# Fitting a minibinder's sheet to thioredoxin

A phenylalanine on one helix of thioredoxin from Catellatospora lies among other nonpolar side chains, close to the edge of a β-sheet. A 75-residue minibinder is modelled against this surface. The structures described here, and every effect on binding, come from computation rather than experiment.

Target sequence: MGTVEFTTDNFVEQTSGEGITFIDFWAEWCGPCKRFAPVYERAAESHPDITFGKVDTEAQQELAAMFNIQSIPTIMAIRDDVVVYSEPGAMPDAAFTDLIKKVREIDPERLKAAKTEHEDHAH

Starting binder sequence: MKVYIKMLYMNGNILLLILIEKDGETFIFGESEFDEEIRERIREVKNRVRSMSSYSDRKEELRKLRDFIEEKLSR

Folding the sequences together gives this model.
């Protein structure tokens, strides 16, 4: 189905439920973002069971701020309400394909642990 | 006015995105932007959902939180 533009109006709806969602935080002035865009678009065509969203950080400044986005592009992966990847930097097709595979293969016990652990006294 | 809550687990913490729809626009708020009564309720809900293994139980807690915030902001 291709990529989906995320806004504050559709973010909750688009990320609700089970499954995998990727988010590409980008801006028009960002050269590396533009180089990554075709990689991201091809992945979206190859993985119709995954939601590939894009957040225009200029148009959606509040949404970007909630995730503390400090550089672009930033690629984020959410699986079953767990943010399992959040890193700045564009990547080539092979690296993004490998990332998608890794997100699909995450051990369910690690996802469960992420939901039940709390680190406010980590020390 | 309608309130929506998205909960995400990130870096060992719970991130709550609280969305408020008003006059056809939707705004996102972090928990620190609310008064003390709402912030305390948010903390209580976060603590409870961490001990819950059931998705439906967690969803019910978030619904109650949404209703509470909606009431406090709408009067």
């Amino acid at each position: 189905m291709g990529t989906v533009e995320f806004t504050t109006d559709n973010f909750v709806e688009q990320t609700s439920g089970e499954g995998i969602t990727f988010i590409d935080f980008w801006a028009e002035w960002c050269g590396p973002c533009k180089r990554f865009a075709p990689v991201y678009e091809r992945a979206a065509e190859s993985h119709p069971d995954i939601t590939f969203g894009k957040v225009d950080t200029e148009a959606q400044q509040e949404l970007a701020a909630m995730f503390n986005i400090q550089s672009i592009p930033t690629i984020m992966a959410i699986r079953d309400d767990v943010v399992v990847y959040s890193e700045p930097g564009a990547m080539p097709d092979a690296a993004f394909t490998d990332l998608i595979k890794k997100v699909r293969e995450i051990d369910p016990e690690r996802l469960k642990a992420a939901k039940t652990e709390h680190e406010d006294h980590a020390h | 006015m309608k309130v929506y809550i998205k909960m995400l687990y990130m870096n060992g913490n719970i991130l709550l995105l609280i969305l408020i729809e008003k006059d056809g626009e939707t705004f996102i708020f972090g928990e620190s932007e609310f008064d003390e009564e709402i912030r305390e309720r948010i903390r209580e809900v976060k603590n409870r959902v961490r001990s819950m293994s059931s998705y439906s139980d967690r969803k019910e807690e978030l619904r109650k939180l949404r209703d509470f915030i909606e009431e406090k902001l709408s009067r």

The binder presents three strands. In the first, Y9 forms backbone hydrogen bonds with target D81 and V83, while L8 rests against target F67, I78, D81 and V83. The second contributes L15 and L17, which also meet F67, and the third reaches target T8, L63 and M66. Each mutant is compared with the reference, the best design up to that point.

## The margins of the sheet

K22R, in the binder's second strand, leaves predicted affinity essentially unchanged. Both side chains are long and positively charged, and neither holds a lasting contact with the target. The starting design remains the reference.

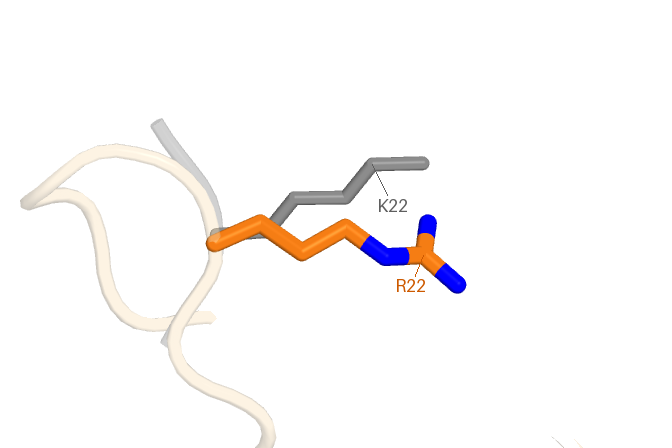
K22R has no target residue near enough to draw; in the close-ups, old side chains are gray, new ones orange and target residues blue. Throughout, dashed lines are the polar contacts of just the one model drawn; a bond that most other predictions lack is treated as absent in the text.

F29L, in the third strand, scores level with the reference and is not kept. The phenylalanine only grazes target M66, and the smaller leucine makes no persistent contact, so the ring seems to contribute little.

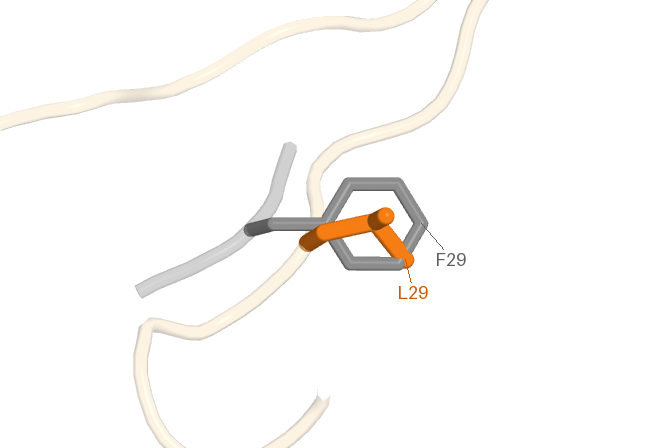
F29L is shown with no target residue in drawing range.

## The first and second strands

The predicted effect of K6E is negative. Binder K6, in the first strand, lies against target T15, donates a hydrogen bond to its backbone and forms a salt bridge with D81. The mutant has no reliable modelled pose. Glutamate can replace neither polar interaction and would probably repel D81, so lysine stays.

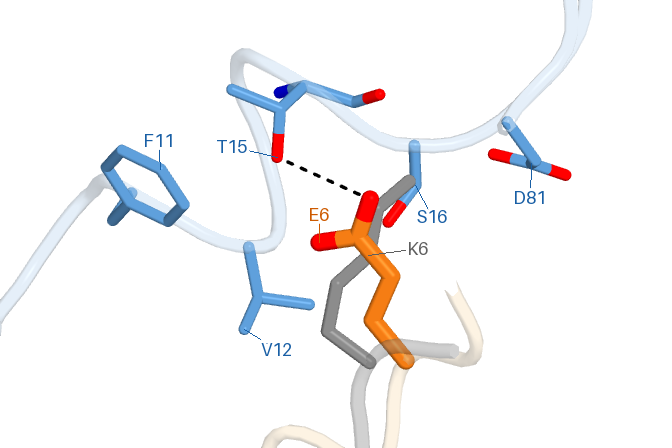
K6E is shown with target F11, V12, T15, S16 and D81.

L15M makes no appreciable difference to the score. Leucine and methionine both pack against target F67 from the second strand, suggesting that either flexible or branched nonpolar chains of this size will serve. Leucine is retained.

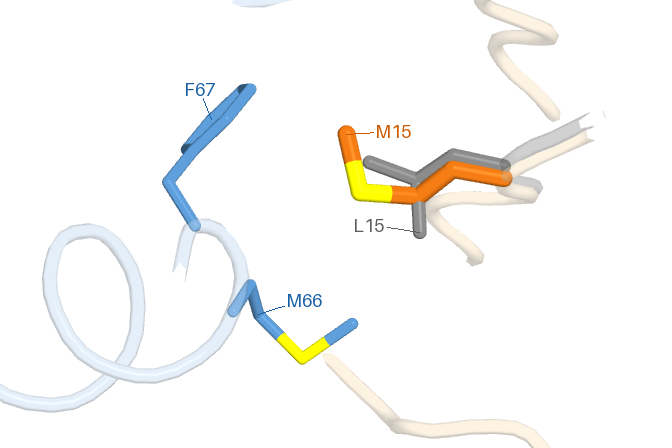
L15M is shown with target M66 and F67.

L17P is expected to reduce affinity and is set aside. Binder L17 sits against target F11, M66 and F67; with proline, the binder cannot be placed with confidence. Proline has less reach and lacks a backbone amide hydrogen, so it may spoil both the packing and the second strand itself.

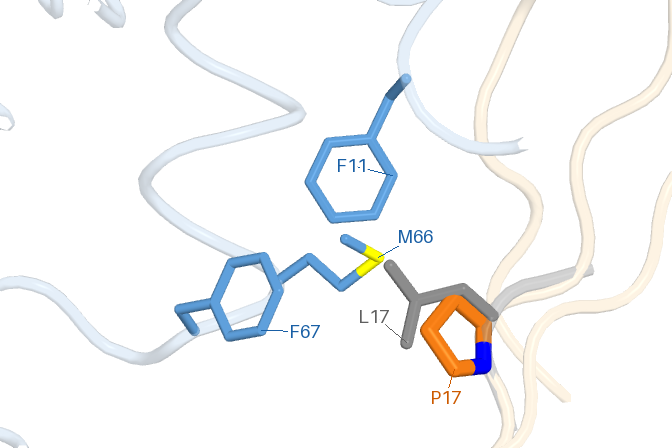
L17P is shown with target F11, M66 and F67.

Y9E with N13H gives a predicted loss, and neither is kept. Besides pairing with the target strand, binder Y9 lays its side chain against D81, V82 and K115, whereas N13, in the second strand, has no regular contact. The mutant's pose is uncertain. Replacing a ring with a negative charge near D81 is a plausible cause, but the two mutations are not separated.

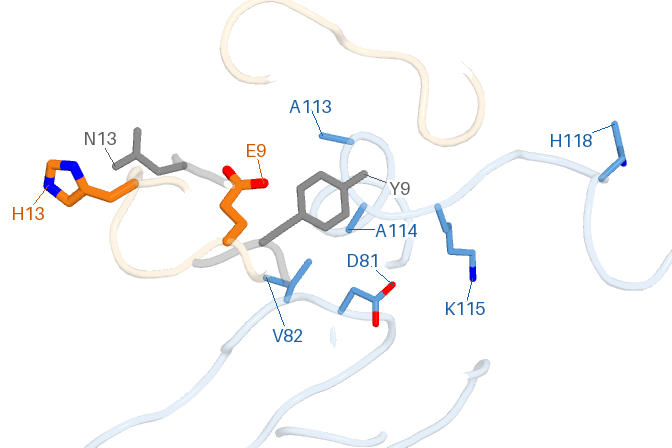
Y9E and N13H are shown with target D81, V82, A113, A114, K115 and H118.

## The loops

G30S brings a predicted gain and becomes the reference. The glycine, in a loop after the third strand, brushes target M66, while serine has no sustained contact. The contacts do not explain the gain; serine may restrict a flexible backbone.

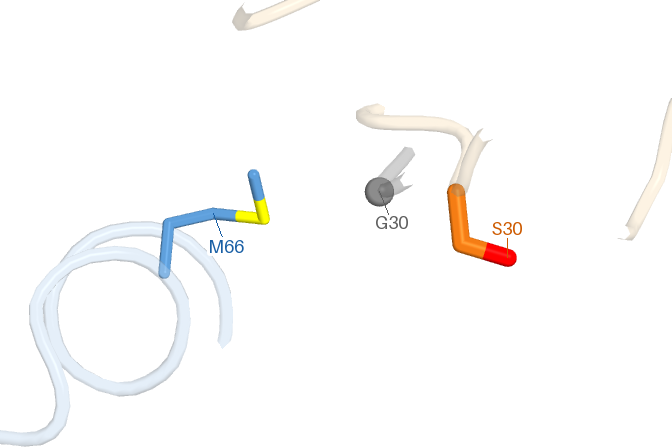
G30S is shown with target M66.

G12T scores far below the new reference and is dropped. Binder G12, in the loop joining the first two strands, has no lasting target contact, yet the mutant lacks a dependable pose. Tight turns often need backbone angles that suit glycine and strain β-branched threonine, which could disturb both strands.

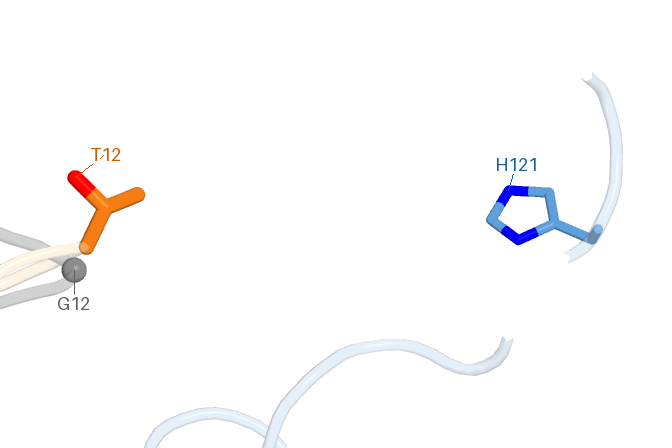
G12T is shown with target H121.

## The paired edge and the third strand

The double mutant Y9I, I28L is inferior by the score and is not adopted. Binder I9 preserves the backbone pairing and the packing on target V82, but loses the packing on D81 and K115. In the third strand, L28 keeps target E62, L63 and M66 while releasing T8. Binder L19 also picks up V12.

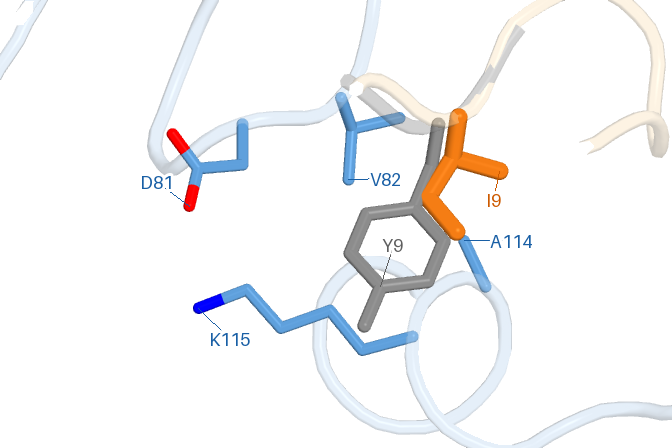
Y9I is shown with target D81, V82, A114 and K115.

Y9I alone also produces a predicted loss, so tyrosine stays. Again the backbone hydrogen bonds survive and the packing shrinks to target V82. This mutation is thus sufficient to lower the score, probably because compact isoleucine cannot cover the surface that the ring spans.

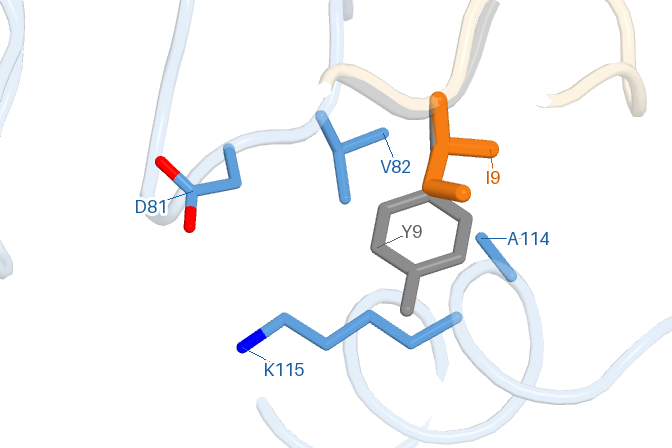
Y9I is shown beside target D81, V82, A114 and K115.

F27R is expected to enhance affinity and joins G30S in the reference. The third-strand phenylalanine has no stable target contact, and arginine makes a glancing one with target E62. Attraction between opposite charges is a reasonable explanation, although the contact is light in this model.

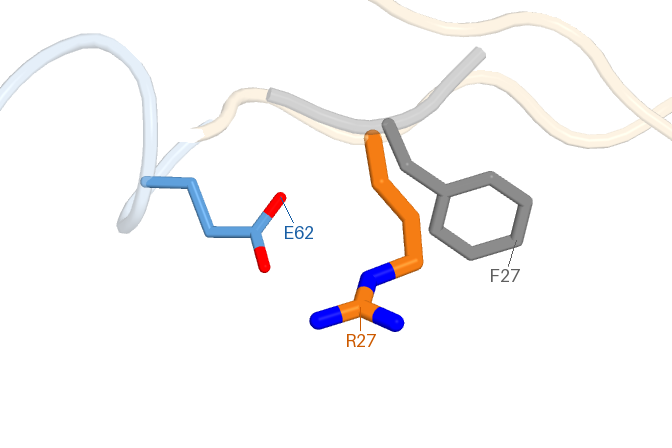
F27R is shown with target E62.

On this background, Y9I gives a large predicted loss and is rejected. Isoleucine keeps the strand pairing and packs on target V82 and K115, but not D81. Binder R50, in the first helix, loses hydrogen bonds to the backbone of A114 and E117. New contacts do not compensate: binder K6 meets V12, I28 hydrogen-bonds through its backbone to E62, and R58 bonds to the K115 backbone.

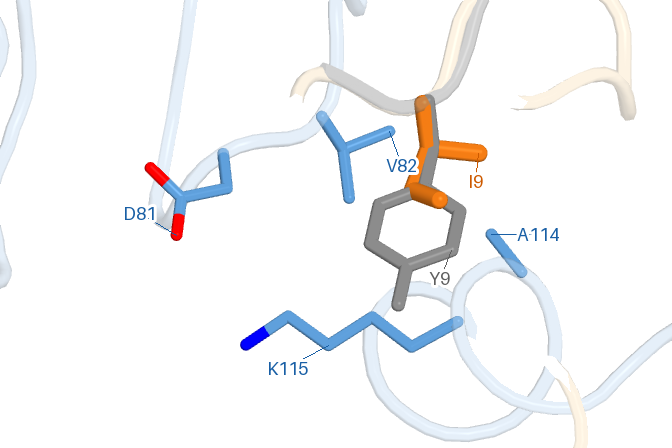
Y9I is drawn with target D81, V82, A114 and K115.

Y9I combined with N11G likewise falls far below the reference in score and is discarded. Loop position 11 has no steady contact as either residue. I9 again reaches target V82 and K115, K6 gains V12, and the same R50 bonds disappear. Every isoleucine variant lacks tyrosine's packing on D81, making that a better candidate explanation than the K115 contact.

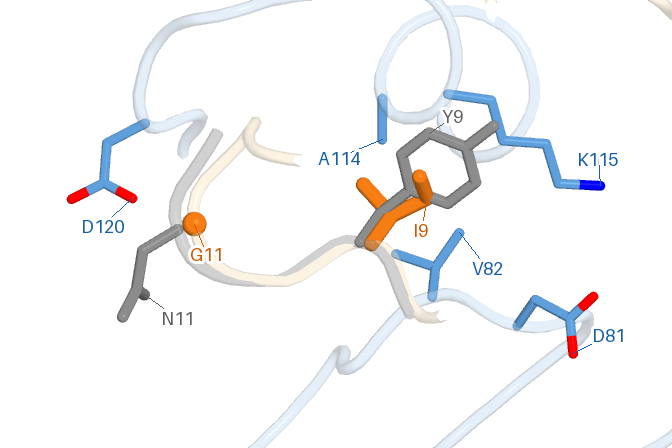
Y9I and N11G are shown with target D81, V82, A114, K115 and D120.

## The helical face and its surroundings

For L19F with Y55K, the predicted effect is strongly positive, and both enter the reference. Binder L19, in the second strand, packs only on target T8, whereas phenylalanine spans T8, F11, V12 and L63. In the second helix, Y55 skims target G17 and D81, and its lysine replacement skims E18. Fuller nonpolar packing is an attractive explanation, though lysine near a glutamate may help too, and neither mutation is tested alone. The R50 bonds to A114 and E117 vanish here as well, so they appear dispensable.

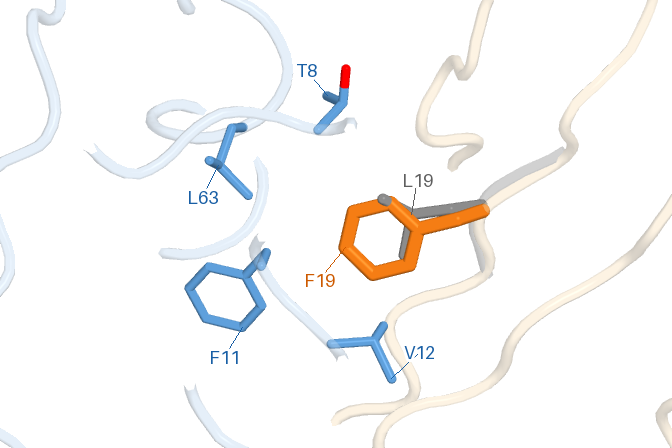
L19F is shown with target T8, F11, V12 and L63.

F19Y with R50T is expected to reduce affinity sharply, and the reference stands. Binder F19 occupies the patch just described, while R50 only lightly touches target K115, T116 and E117. No trustworthy pose emerges for the mutant. Tyrosine may force a hydroxyl into nonpolar surroundings, or threonine may weaken the binder's helix; their effects cannot be told apart.

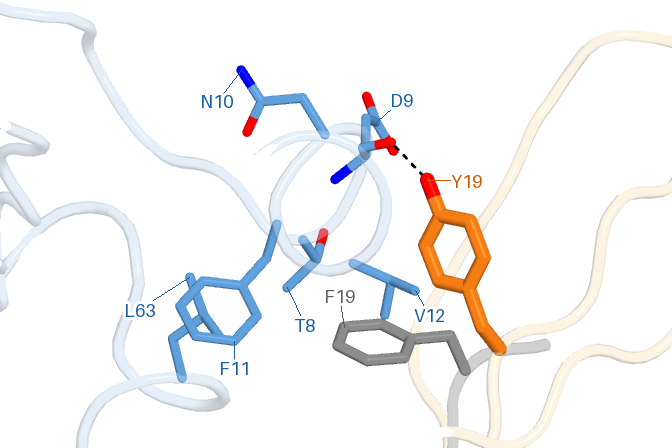
F19Y is shown with target T8, D9, N10, F11, V12 and L63.

N11G by itself is neutral by the score and is not carried forward. Neither loop residue engages the target persistently, which fits Y9I being the costly member of the earlier pair.

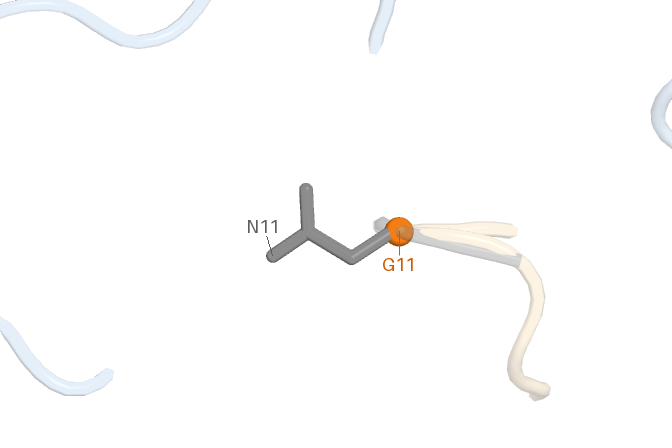
N11G appears without any target residue close enough to include.

I28L alone leaves predicted affinity about where it was, and isoleucine is retained. Leucine gives up target T8, keeps E62, L63 and M66, and adds a backbone hydrogen bond to E62, while binder L15 gains M66. These small exchanges seem to balance.

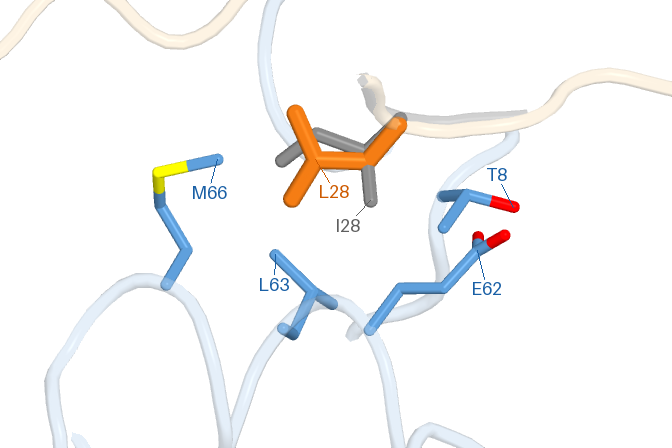
I28L is shown with target T8, E62, L63 and M66.

## The complex as a whole

The best design carries L19F, F27R, G30S and Y55K, and scores far above the start. Its interface is predicted with confidence and includes a salt bridge between binder R27 and target E62.

Final binder sequence: MKVYIKMLYMNGNILLLIFIEKDGETRIFSESEFDEEIRERIREVKNRVRSMSSKSDRKEELRKLRDFIEEKLSR

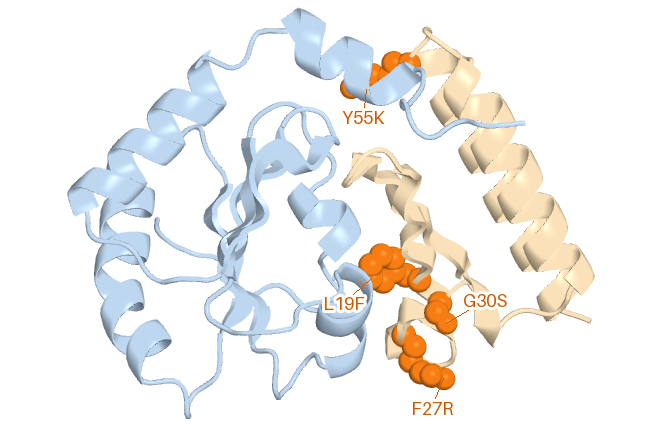
The final complex shows the target in pale blue, the binder in pale orange and the side chains changed from the start as orange spheres.

The predictions favor a binder that pairs a strand with target D81 and V83 and covers the adjoining helices with nonpolar side chains. Tyrosine is preferred at binder position 9, with L8, M10 and L17 supplying nearby packing. Phenylalanine at 19 fits the patch around target F11 and L63, although its benefit is seen only together with K55. Leucine or methionine serves at 15, and isoleucine or leucine at 28. At the rim, K6 and R27 offer positive charge to target D81 and E62, and serine is favored over glycine at 30.

The modelled results argue against glutamate at 6, isoleucine at 9, proline at 17 and threonine in place of the loop glycine at 12. They also disfavor the pairs Y9E with N13H and F19Y with R50T, without identifying which member is responsible.